Mutating an antibody Fv against HPr

The target was the bacterial phosphocarrier protein HPr: MKKFEYVIKEPVGIHARPASLLVKEASKFKSNIIIFRDEENANVKRLMSLMALGIKCSETVKFEVEGEDEEIAAEQMEKFCQLNL

The starting Fv, numbered sequentially along each chain: VH: EVQLLESGGGLVQPGGSLRLSCAASGFTISSYFMAWVRQAPGKGLEWVSLLVPNRDIAYYADSVKGRFTISRDNSKNTLFLQMNRLRVEDTAVYFCVRYDVGSEDLSVLWGRGTLVTVSS VL: DIQMTQSPSTLSASVGDRVTMTCRASQTVSDFLAWYQQKPGKAPKLLIYQASDLQSGIPSRFSGSGSGTEFTLTISSLQPDDVATYYCQQYNPPSTFGLGTKVEIK

Modelled complex:
């Protein structure tokens, strides 16, 4: 299992377009990818579940990545966050 | 029991206004995606608007943008659709819709609908 | 808004037939695609979400496939209870429905 944290810089948070791009990136990997907002969580591959978290700009989120490709998945997901969120 | 009950439909002239209500029971409306979907008599479904859980973020179909406003009153556990500058093509049954989003599944609850008729 | 084109508009088949209907998006919607069944005078019923995930309680003769811009709903063996109109919906807001495919028994 690989883990990382990220502080969201996207002004609208993780909704609609940012959320759909994050789902698309996560779907490239076979690993299970879960995002946490405090005590709540969502499967990053599920658009409506992700949007329901209501993640806002400036919030810190945690990712947990587990699977065969977890190392490359976590690396690429963190890079994606830095470039797009 | 979990239910949605729409009200406020009726006959209105073109250019008029109407406010639809959707009373929710058995759940807290602010915790769910809530939407309006309409269906003209004998026609298909048309998505109208969506309100995001716990936030003041709404989305609208191009056909209603600028004329319709979705909102909720958490103290009344009620969703609203304010419809302004109504047109004949807005004539439809309006459904209140709740999306129940789980980590591994999705379920959708529909109200029974309320009829809006826009006619001279 | 993303346009969803369903075909055919009407489908007529015999009980037991395998039937297939399609939904085409004007731009990619990834797999954020749902299928609904609606009978006259009733609210729609969710059959499939996320392009291929079968909703709980829906018969396994229903299946969905596709991603991006092309999607298919299949009924492996048409039953009388399946006479209805079927709608696809892309649900990344702002959402859009297709115009529907009406399924009839010959």
């Amino acid at each position: 299992m690989k883990k990382f944290e990220y502080v969201i810089k996207e002004p609208v948070g993780i909704h609609a377009r940012p959320a759909s791009l994050l789902v698309k990136e996560a779907s490239k990997f076979k690993s299970n990818i879960i995002i946490f907002r405090d005590e709540e969580n969502a499967n990053v591959k599920r658009l409506m579940s992700l949007m329901a978290l209501g993640i806002k700009c400036s919030e810190t989120v945690k990712f947990e990545v587990e699977g065969e490709d977890e190392e490359i998945a976590a690396e690429q997901m963190e890079k994606f966050c830095q470039l797009n969120l | 029991e979990v239910q949605l009950l729409e009200s406020g439909g009726g006959l209105v002239q073109p250019g008029g206004s109407l406010r639809l209500s959707c009373a929710a029971s058995g759940f807290t409306i602010s915790s769910y995606f809530m939407a309006w979907v309409r269906q003209a008599p004998g026609k298909g479904l048309e998505w109208v608007s969506l309100l995001v859980p716990n936030r003041d973020i709404a989305y609208y179909a191009d056909s209603v943008k600028g004329r319709f406003t979705i909102s909720r009153d958490n103290s009344k556990n009620t969703l609203f659709l304010q419809m302004n500058r109504l047109r004949v093509e807005d004539t439809a049954v309006y459904f209140c819709v709740r999306y129940d989003v789980g980590s591994e599944d999705l379920s959708v609850l529909w109200g029974r609908g309320t009829l809006v008729t826009v006619s001279s | 808004d993303i346009q969803m084109t369903q075909s055919p508009s009407t489908l007529s088949a015999s009980v037991g037939d395998r039937v297939t209907m399609t939904c085409r998006a004007s731009q990619t919607v990834s797999d954020f695609l749902a299928w609904y069944q609606q009978k006259p005078g009733k609210a729609p019923k969710l059959l499939i979400y996320q392009a291929s995930d079968l909703q709980s309680g829906i018969p396994s003769r229903f299946s969905g496939s596709g991603s991006g811009t092309e999607f298919t709903l299949t009924i492996s063996s048409l039953q009388p209870d399946d006479v209805a109109t079927y709608y696809c919906q892309q649900y990344n807001p702002p959402s859009t429905f297709g115009l529907g495919t009406k399924v009839e028994i010959k």

Every structure and binding effect described here was predicted by computation, and none was measured.

1. Heavy-chain Gly102Gln was predicted to leave binding about the same. In CDR-H3, the glycine backbone had hydrogen-bonded to target Ser49, whereas glutamine made no lasting contact. That bond therefore seemed dispensable. The starting design remained the template, the best design so far and the basis for the next trial.

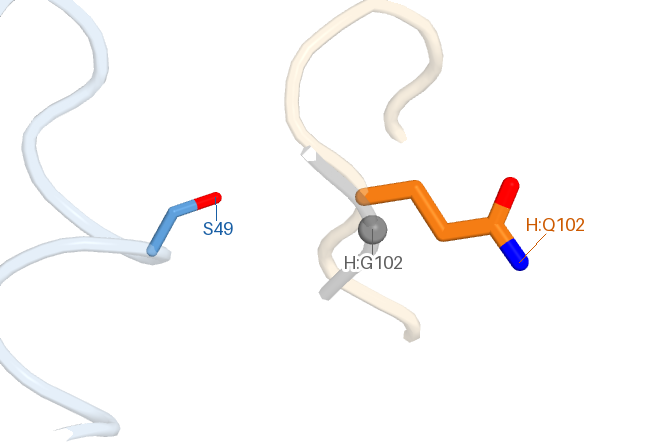
Heavy-chain Gly102Gln beside target Ser49, with the old side chain gray, the new one orange and the target blue. Throughout, dashed lines are the polar contacts of just the one model drawn; the text counts only contacts that most of the models share.

2. Light-chain Phe32Arg was predicted to weaken binding greatly. The CDR-L1 phenylalanine had rested against target Ser20, Val23 and Leu47, and the variant could not be placed reliably on HPr. A charged side chain probably suited this largely nonpolar helical patch poorly. The template was unchanged.

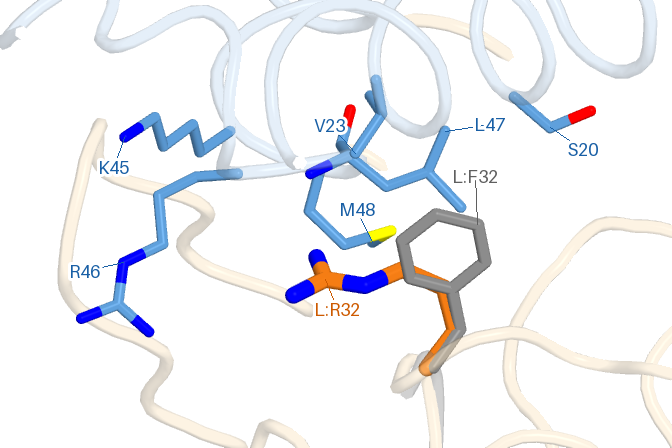
Light-chain Phe32Arg, overlaid on the template's pose, near target Ser20, Val23 and Leu47.

3. With light-chain Asn92Phe, predicted binding weakened. The CDR-L3 asparagine had packed against target Leu47. A ring might seem a natural partner for leucine, but it may have been too bulky here; the variant's placement was too uncertain to tell. Asparagine stayed.

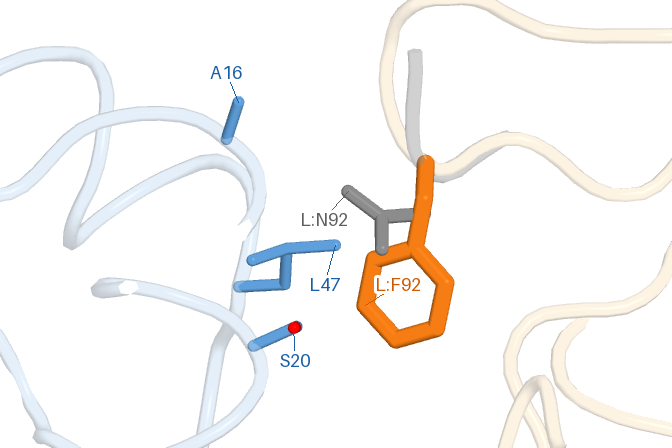
Light-chain Asn92Phe with target Ala16, Ser20 and Leu47.

4. Light-chain Gln50Leu and Pro93Leu together were predicted to weaken binding. The CDR-L2 glutamine had hydrogen-bonded to target Arg46 and the Lys45 backbone, while the CDR-L3 proline lay against target Met51. Leucine offers neither a polar side chain nor proline's rigidity, but no dependable binding mode emerged, and either mutation could have been responsible. Neither was kept.

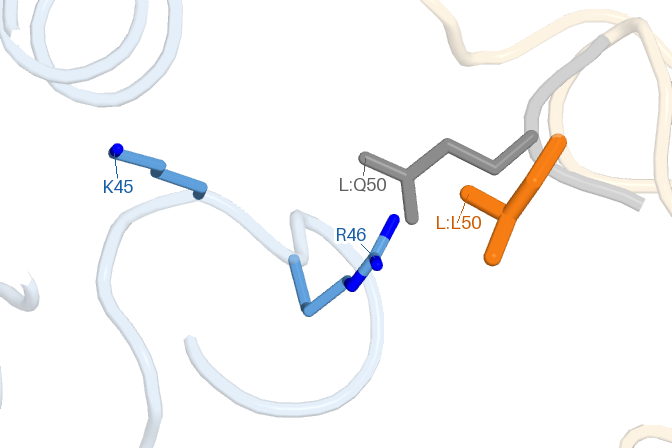
Light-chain Gln50Leu with target Lys45 and Arg46.

5. Pairing heavy-chain Tyr99Phe with Ser103Thr, both in CDR-H3, weakened predicted binding. The tyrosine had packed against target Met48, and the serine had only grazed target Asn43, Arg46 and Ser49. Although both mutations were conservative, the variant had no trustworthy pose, and the old contacts did not explain the loss. The template stood.

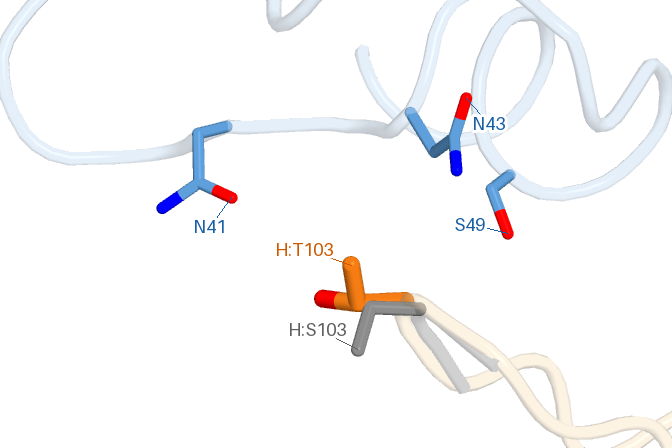
Heavy-chain Ser103Thr with target Asn41, Asn43 and Ser49.

6. Heavy-chain Tyr99Met was predicted to weaken binding and was dropped. A flexible chain replaced the ring that had met target Met48, and the antibody's placement became uncertain. Together with the previous trial, this suggested that hydrophobicity alone might not substitute for tyrosine's shape and hydroxyl.

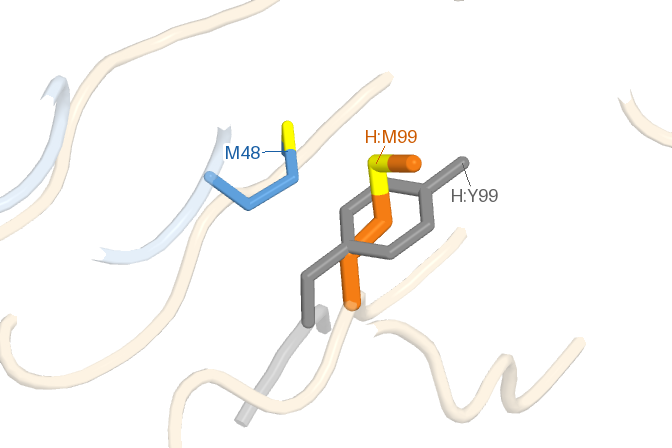
Heavy-chain Tyr99Met beside target Met48.

7. Heavy-chain Tyr59Asn made little difference to predicted binding. This CDR-H2 position traded packing against target Ala16 for packing and a hydrogen bond with target His15. Elsewhere, heavy-chain Ile57 reached target Gly54, while light-chain Gln50 lost its bond to target Lys45 and its packing against Arg46. The gains and losses plausibly cancelled, and tyrosine was retained.

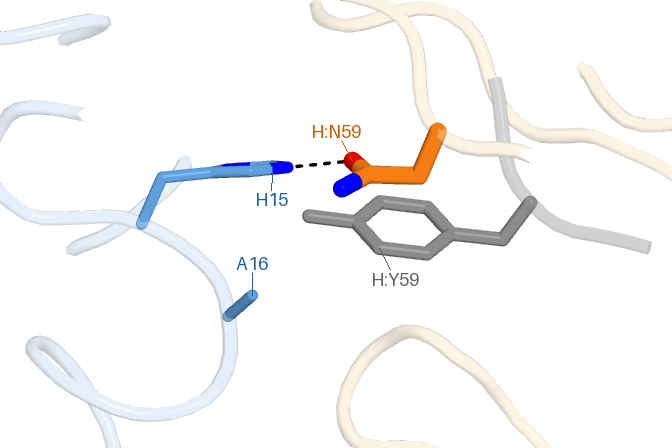
Heavy-chain Tyr59Asn with target His15 and Ala16.

8. Heavy-chain Phe33Leu and Gly102Leu together were predicted to strengthen binding greatly. In CDR-H1, Leu33 kept the phenylalanine's contacts with target Met48 and Ala52, though not Met51 in this model. Heavy-chain Leu102 lost the bond to target Ser49 and found no stable partner. Meanwhile, target Ala16 gained a backbone hydrogen bond with heavy-chain Tyr59 and packing from light-chain Pro93. The interface may have settled into a better fit, but neither mutation could be credited alone. Both entered the template.

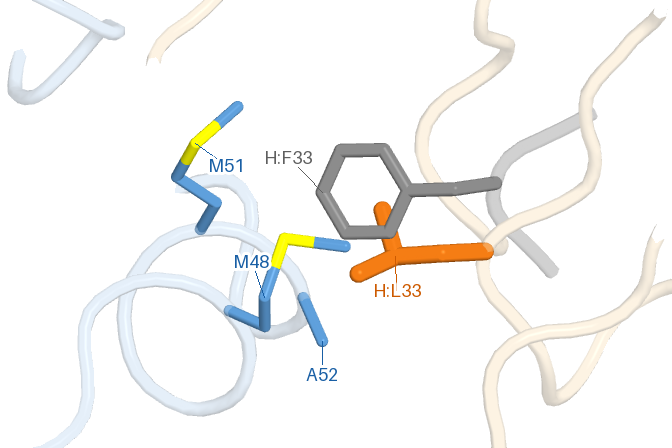
Heavy-chain Phe33Leu with target Met48, Met51 and Ala52.

9. Combining heavy-chain Glu104Asp with light-chain Ser30Asp strengthened predicted binding. The CDR-H3 glutamate had only brushed target Arg46, but the shorter aspartate formed a salt bridge with it and a hydrogen bond to target Asn43. In CDR-L1, where serine had made no consistent contact, aspartate packed against target Lys24 and paired with its charge. Well-placed acidic groups probably explained the gain, though their separate shares were unknown. Both were carried forward.

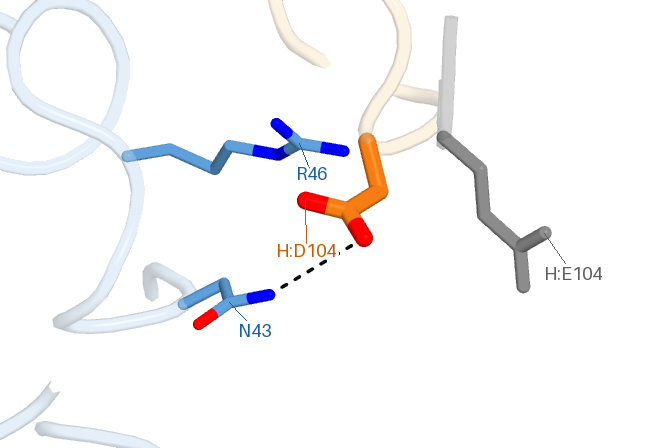
Heavy-chain Glu104Asp with target Asn43 and Arg46.

10. Heavy-chain Asp104Gln with light-chain Pro93Ala was predicted to weaken binding sharply. The neutral glutamine lost the links to target Asn43 and Arg46, merely skimming the latter. The alanine still touched target Ala16 but no longer reached Met51. Heavy-chain Tyr59 and light-chain Gln50 also lost hydrogen bonds. Both charge pairing and packing may have mattered, and the template was kept.

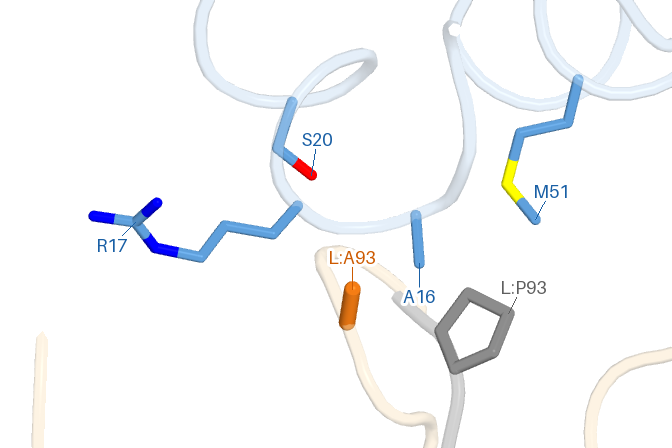
Light-chain Pro93Ala with target Ala16, Arg17, Ser20 and Met51.

11. Heavy-chain Arg55Leu was predicted to strengthen binding. In the template, this CDR-H2 arginine had contacted target Gly54 and Lys56, hydrogen-bonding to the former's backbone. It had also formed a salt bridge with target Glu59, but sat near the like charge of target Arg37. Leucine nestled against target His15, Gly54, Ile55 and Lys56. Nearby, heavy-chain Asn54 gained a bond to the target's Leu53 backbone, and heavy-chain Ile57 reached target Val12. Better packing and less repulsion apparently outweighed the lost polar contacts. This variant became the template.

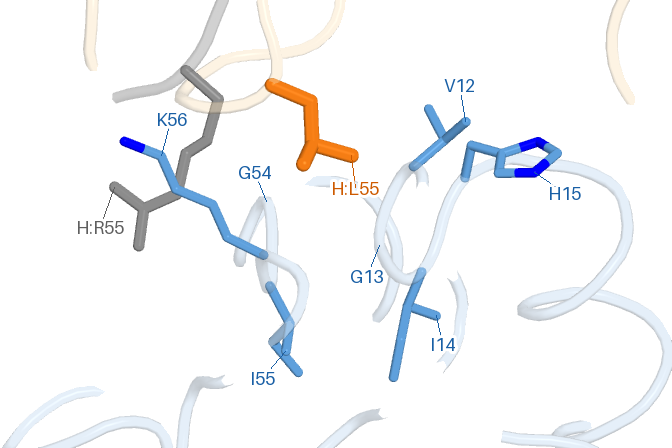
Heavy-chain Arg55Leu with target His15, Gly54, Ile55 and Lys56.

12. With heavy-chain Tyr59Gln and light-chain Gln50Tyr, predicted binding was far weaker. The new glutamine touched target His15, giving up the packing and backbone bond at Ala16. The new tyrosine lay against target Arg46 and bonded to the Leu47 and Met48 backbones instead of to Lys45 and Arg46. Heavy-chain Asn54, Leu55 and Ile57 each lost a contact, suggesting that the fresh hydrogen bonds could not offset a loosened CDR-H2. Neither mutation was adopted.

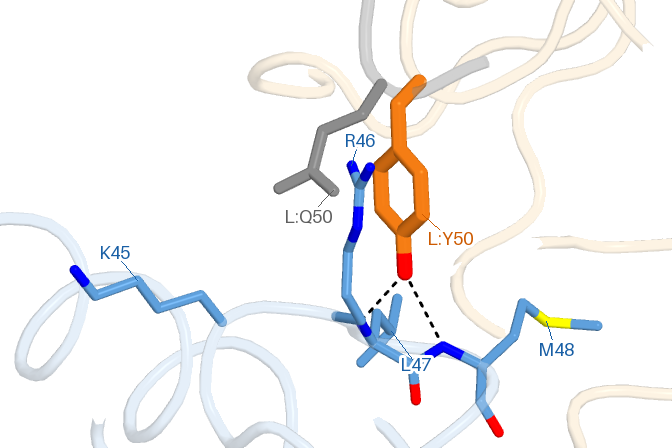
Light-chain Gln50Tyr with target Lys45, Arg46, Leu47 and Met48.

13. Heavy-chain Asn54Gly plus light-chain Phe32Leu was predicted to weaken binding greatly, and the antibody docked differently. The asparagine had engaged target Leu53 and Gly54, whereas glycine scarcely reached target Arg17. Leucine met target Met48 and Ser49, away from the phenylalanine's patch of Ser20, Val23 and Leu47. Either original residue could have helped hold the orientation, and both stayed.

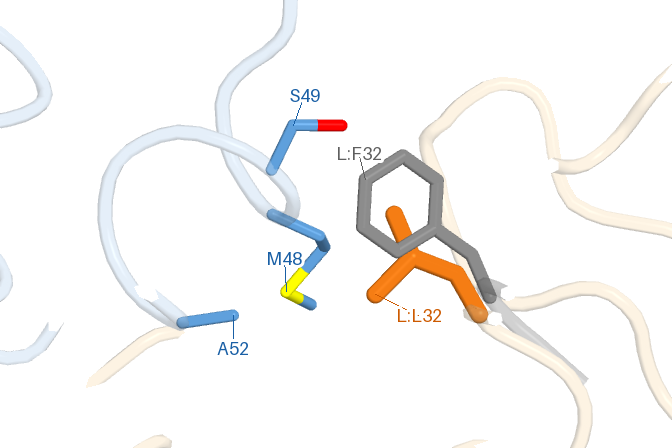
Light-chain Phe32Leu near target Met48, Ser49 and Ala52, with the template overlaid on the variant's pose.

14. Heavy-chain Leu33Val and Leu55Glu weakened predicted binding and were discarded. Valine touched target Met48, Met51 and Ala52, as leucine did in the current template. Glutamate kept only target Lys56, losing His15, Gly54 and Ile55, and heavy-chain Tyr59 lost its bond to target Ala16. The lost packing pointed toward the glutamate, although it was not tested alone.

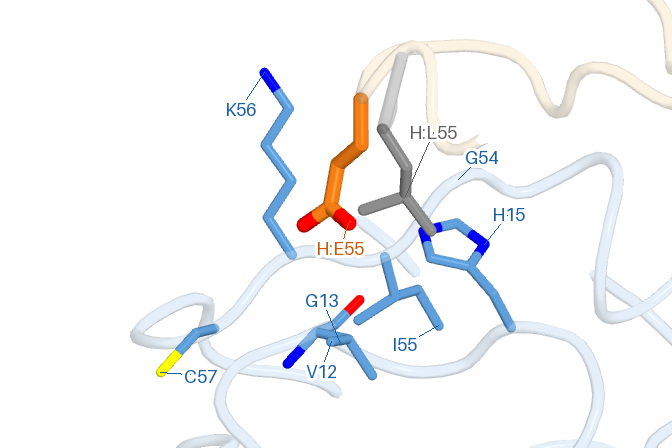
Heavy-chain Leu55Glu with target His15, Gly54, Ile55 and Lys56.

15. Heavy-chain Asn54Ile with light-chain Phe32Thr was predicted to weaken binding severely. In an altered pose, isoleucine lay against target Arg17 instead of Leu53 and Gly54, and threonine met target Met48 and Ser49 instead of the patch around Val23. As in trial 13, removing a hydrogen-bonding amide and an aromatic ring together may have unseated the antibody. The template was retained.

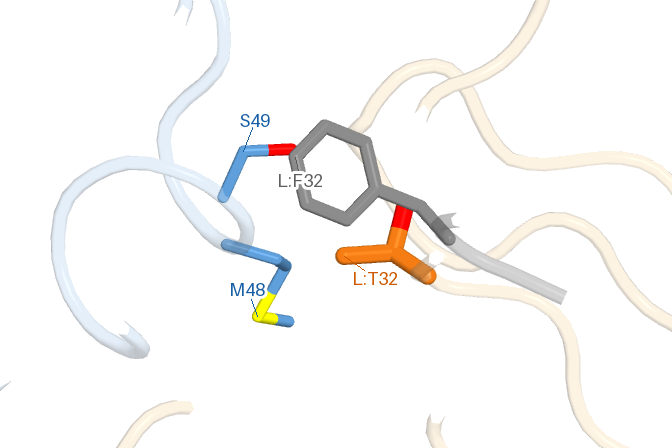
Light-chain Phe32Thr near target Met48 and Ser49, with the template overlaid on the variant's pose.

16. After heavy-chain Asn54Asp and Tyr99His, predicted binding fell steeply, and the pose shifted. Aspartate lost the bond to the target's Leu53 backbone and only grazed Arg17, while histidine kept little of tyrosine's contact with target Met48. Unlike asparagine, a charged aspartate side chain cannot donate a hydrogen bond, which may have contributed. Neither mutation was kept.

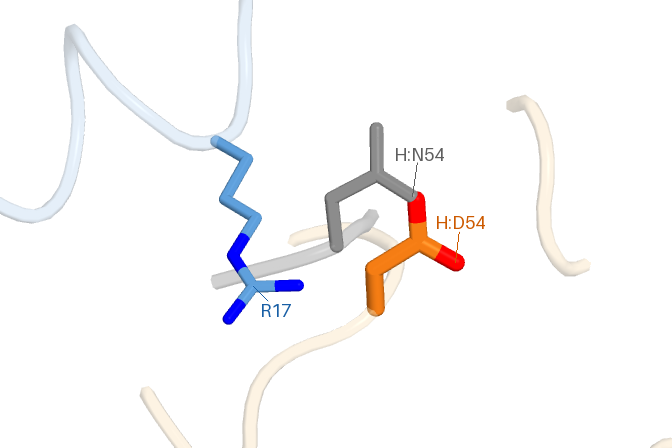
Heavy-chain Asn54Asp near target Arg17, with the template overlaid on the variant's pose.

17. Heavy-chain Leu33Arg and light-chain Phe32Thr were predicted to weaken binding greatly. The leucine had covered target Met48, Met51 and Ala52, and the phenylalanine target Ser20, Val23 and Leu47. No reliable pose emerged, plausibly because charged and polar groups now faced mostly nonpolar patches. The template stood.

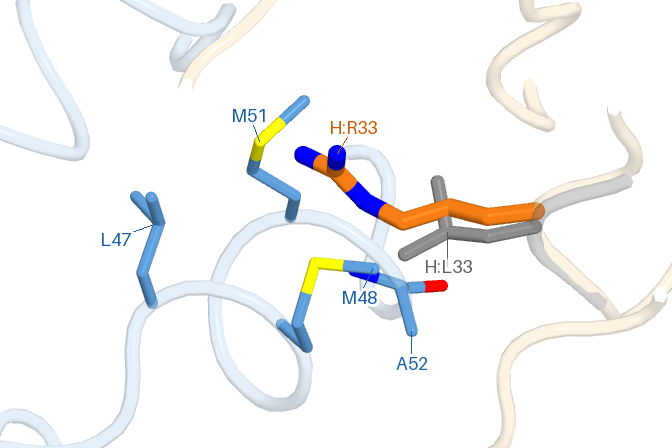
Heavy-chain Leu33Arg, overlaid on the template's pose, near target Leu47, Met48, Met51 and Ala52.

The best design was the template from trial 11, carrying heavy-chain Phe33Leu, Arg55Leu, Gly102Leu and Glu104Asp with light-chain Ser30Asp. Its interface was modelled with confidence, and it was predicted to bind far more strongly than the starting Fv.

Its sequence: VH: EVQLLESGGGLVQPGGSLRLSCAASGFTISSYLMAWVRQAPGKGLEWVSLLVPNLDIAYYADSVKGRFTISRDNSKNTLFLQMNRLRVEDTAVYFCVRYDVLSDDLSVLWGRGTLVTVSS VL: DIQMTQSPSTLSASVGDRVTMTCRASQTVDDFLAWYQQKPGKAPKLLIYQASDLQSGIPSRFSGSGSGTEFTLTISSLQPDDVATYYCQQYNPPSTFGLGTKVEIK

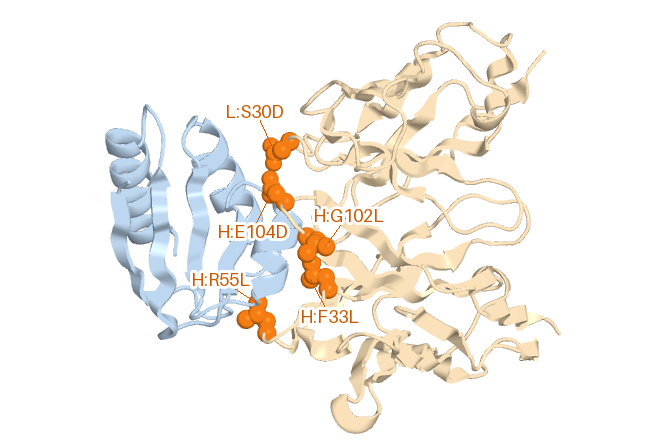
The final complex, with HPr pale blue, the antibody pale orange and side chains that differ from the start as orange spheres.

The predictions favored nonpolar and aromatic side chains over the target's Leu47, Met48, Met51 and Ala52. Heavy-chain Leu33, Tyr99, Val101 and Leu106 and light-chain Phe32, Tyr91 and Pro93 supplied that cover. Beside it, they favored leucine at heavy-chain position 55 against the target loops bearing His15 and Gly54, with heavy-chain Asn54 and Tyr59 hydrogen-bonding to the target backbone. The target's basic residues were best matched by acids: heavy-chain Asp104 and light-chain Asp53 at target Arg46, helped by polar light-chain Gln50, and light-chain Asp30 at target Lys24. Heavy-chain position 102 needed no direct contact.

The predictions argued against arginine at light-chain position 32, a bulky ring at light-chain position 92, and replacing heavy-chain Tyr99. Charge at heavy-chain position 55 also fared less well than leucine. From paired mutations only, they further discouraged placing a charge at heavy-chain position 33, neutralizing heavy-chain Asp104, or replacing heavy-chain Asn54, light-chain Gln50 or light-chain Pro93.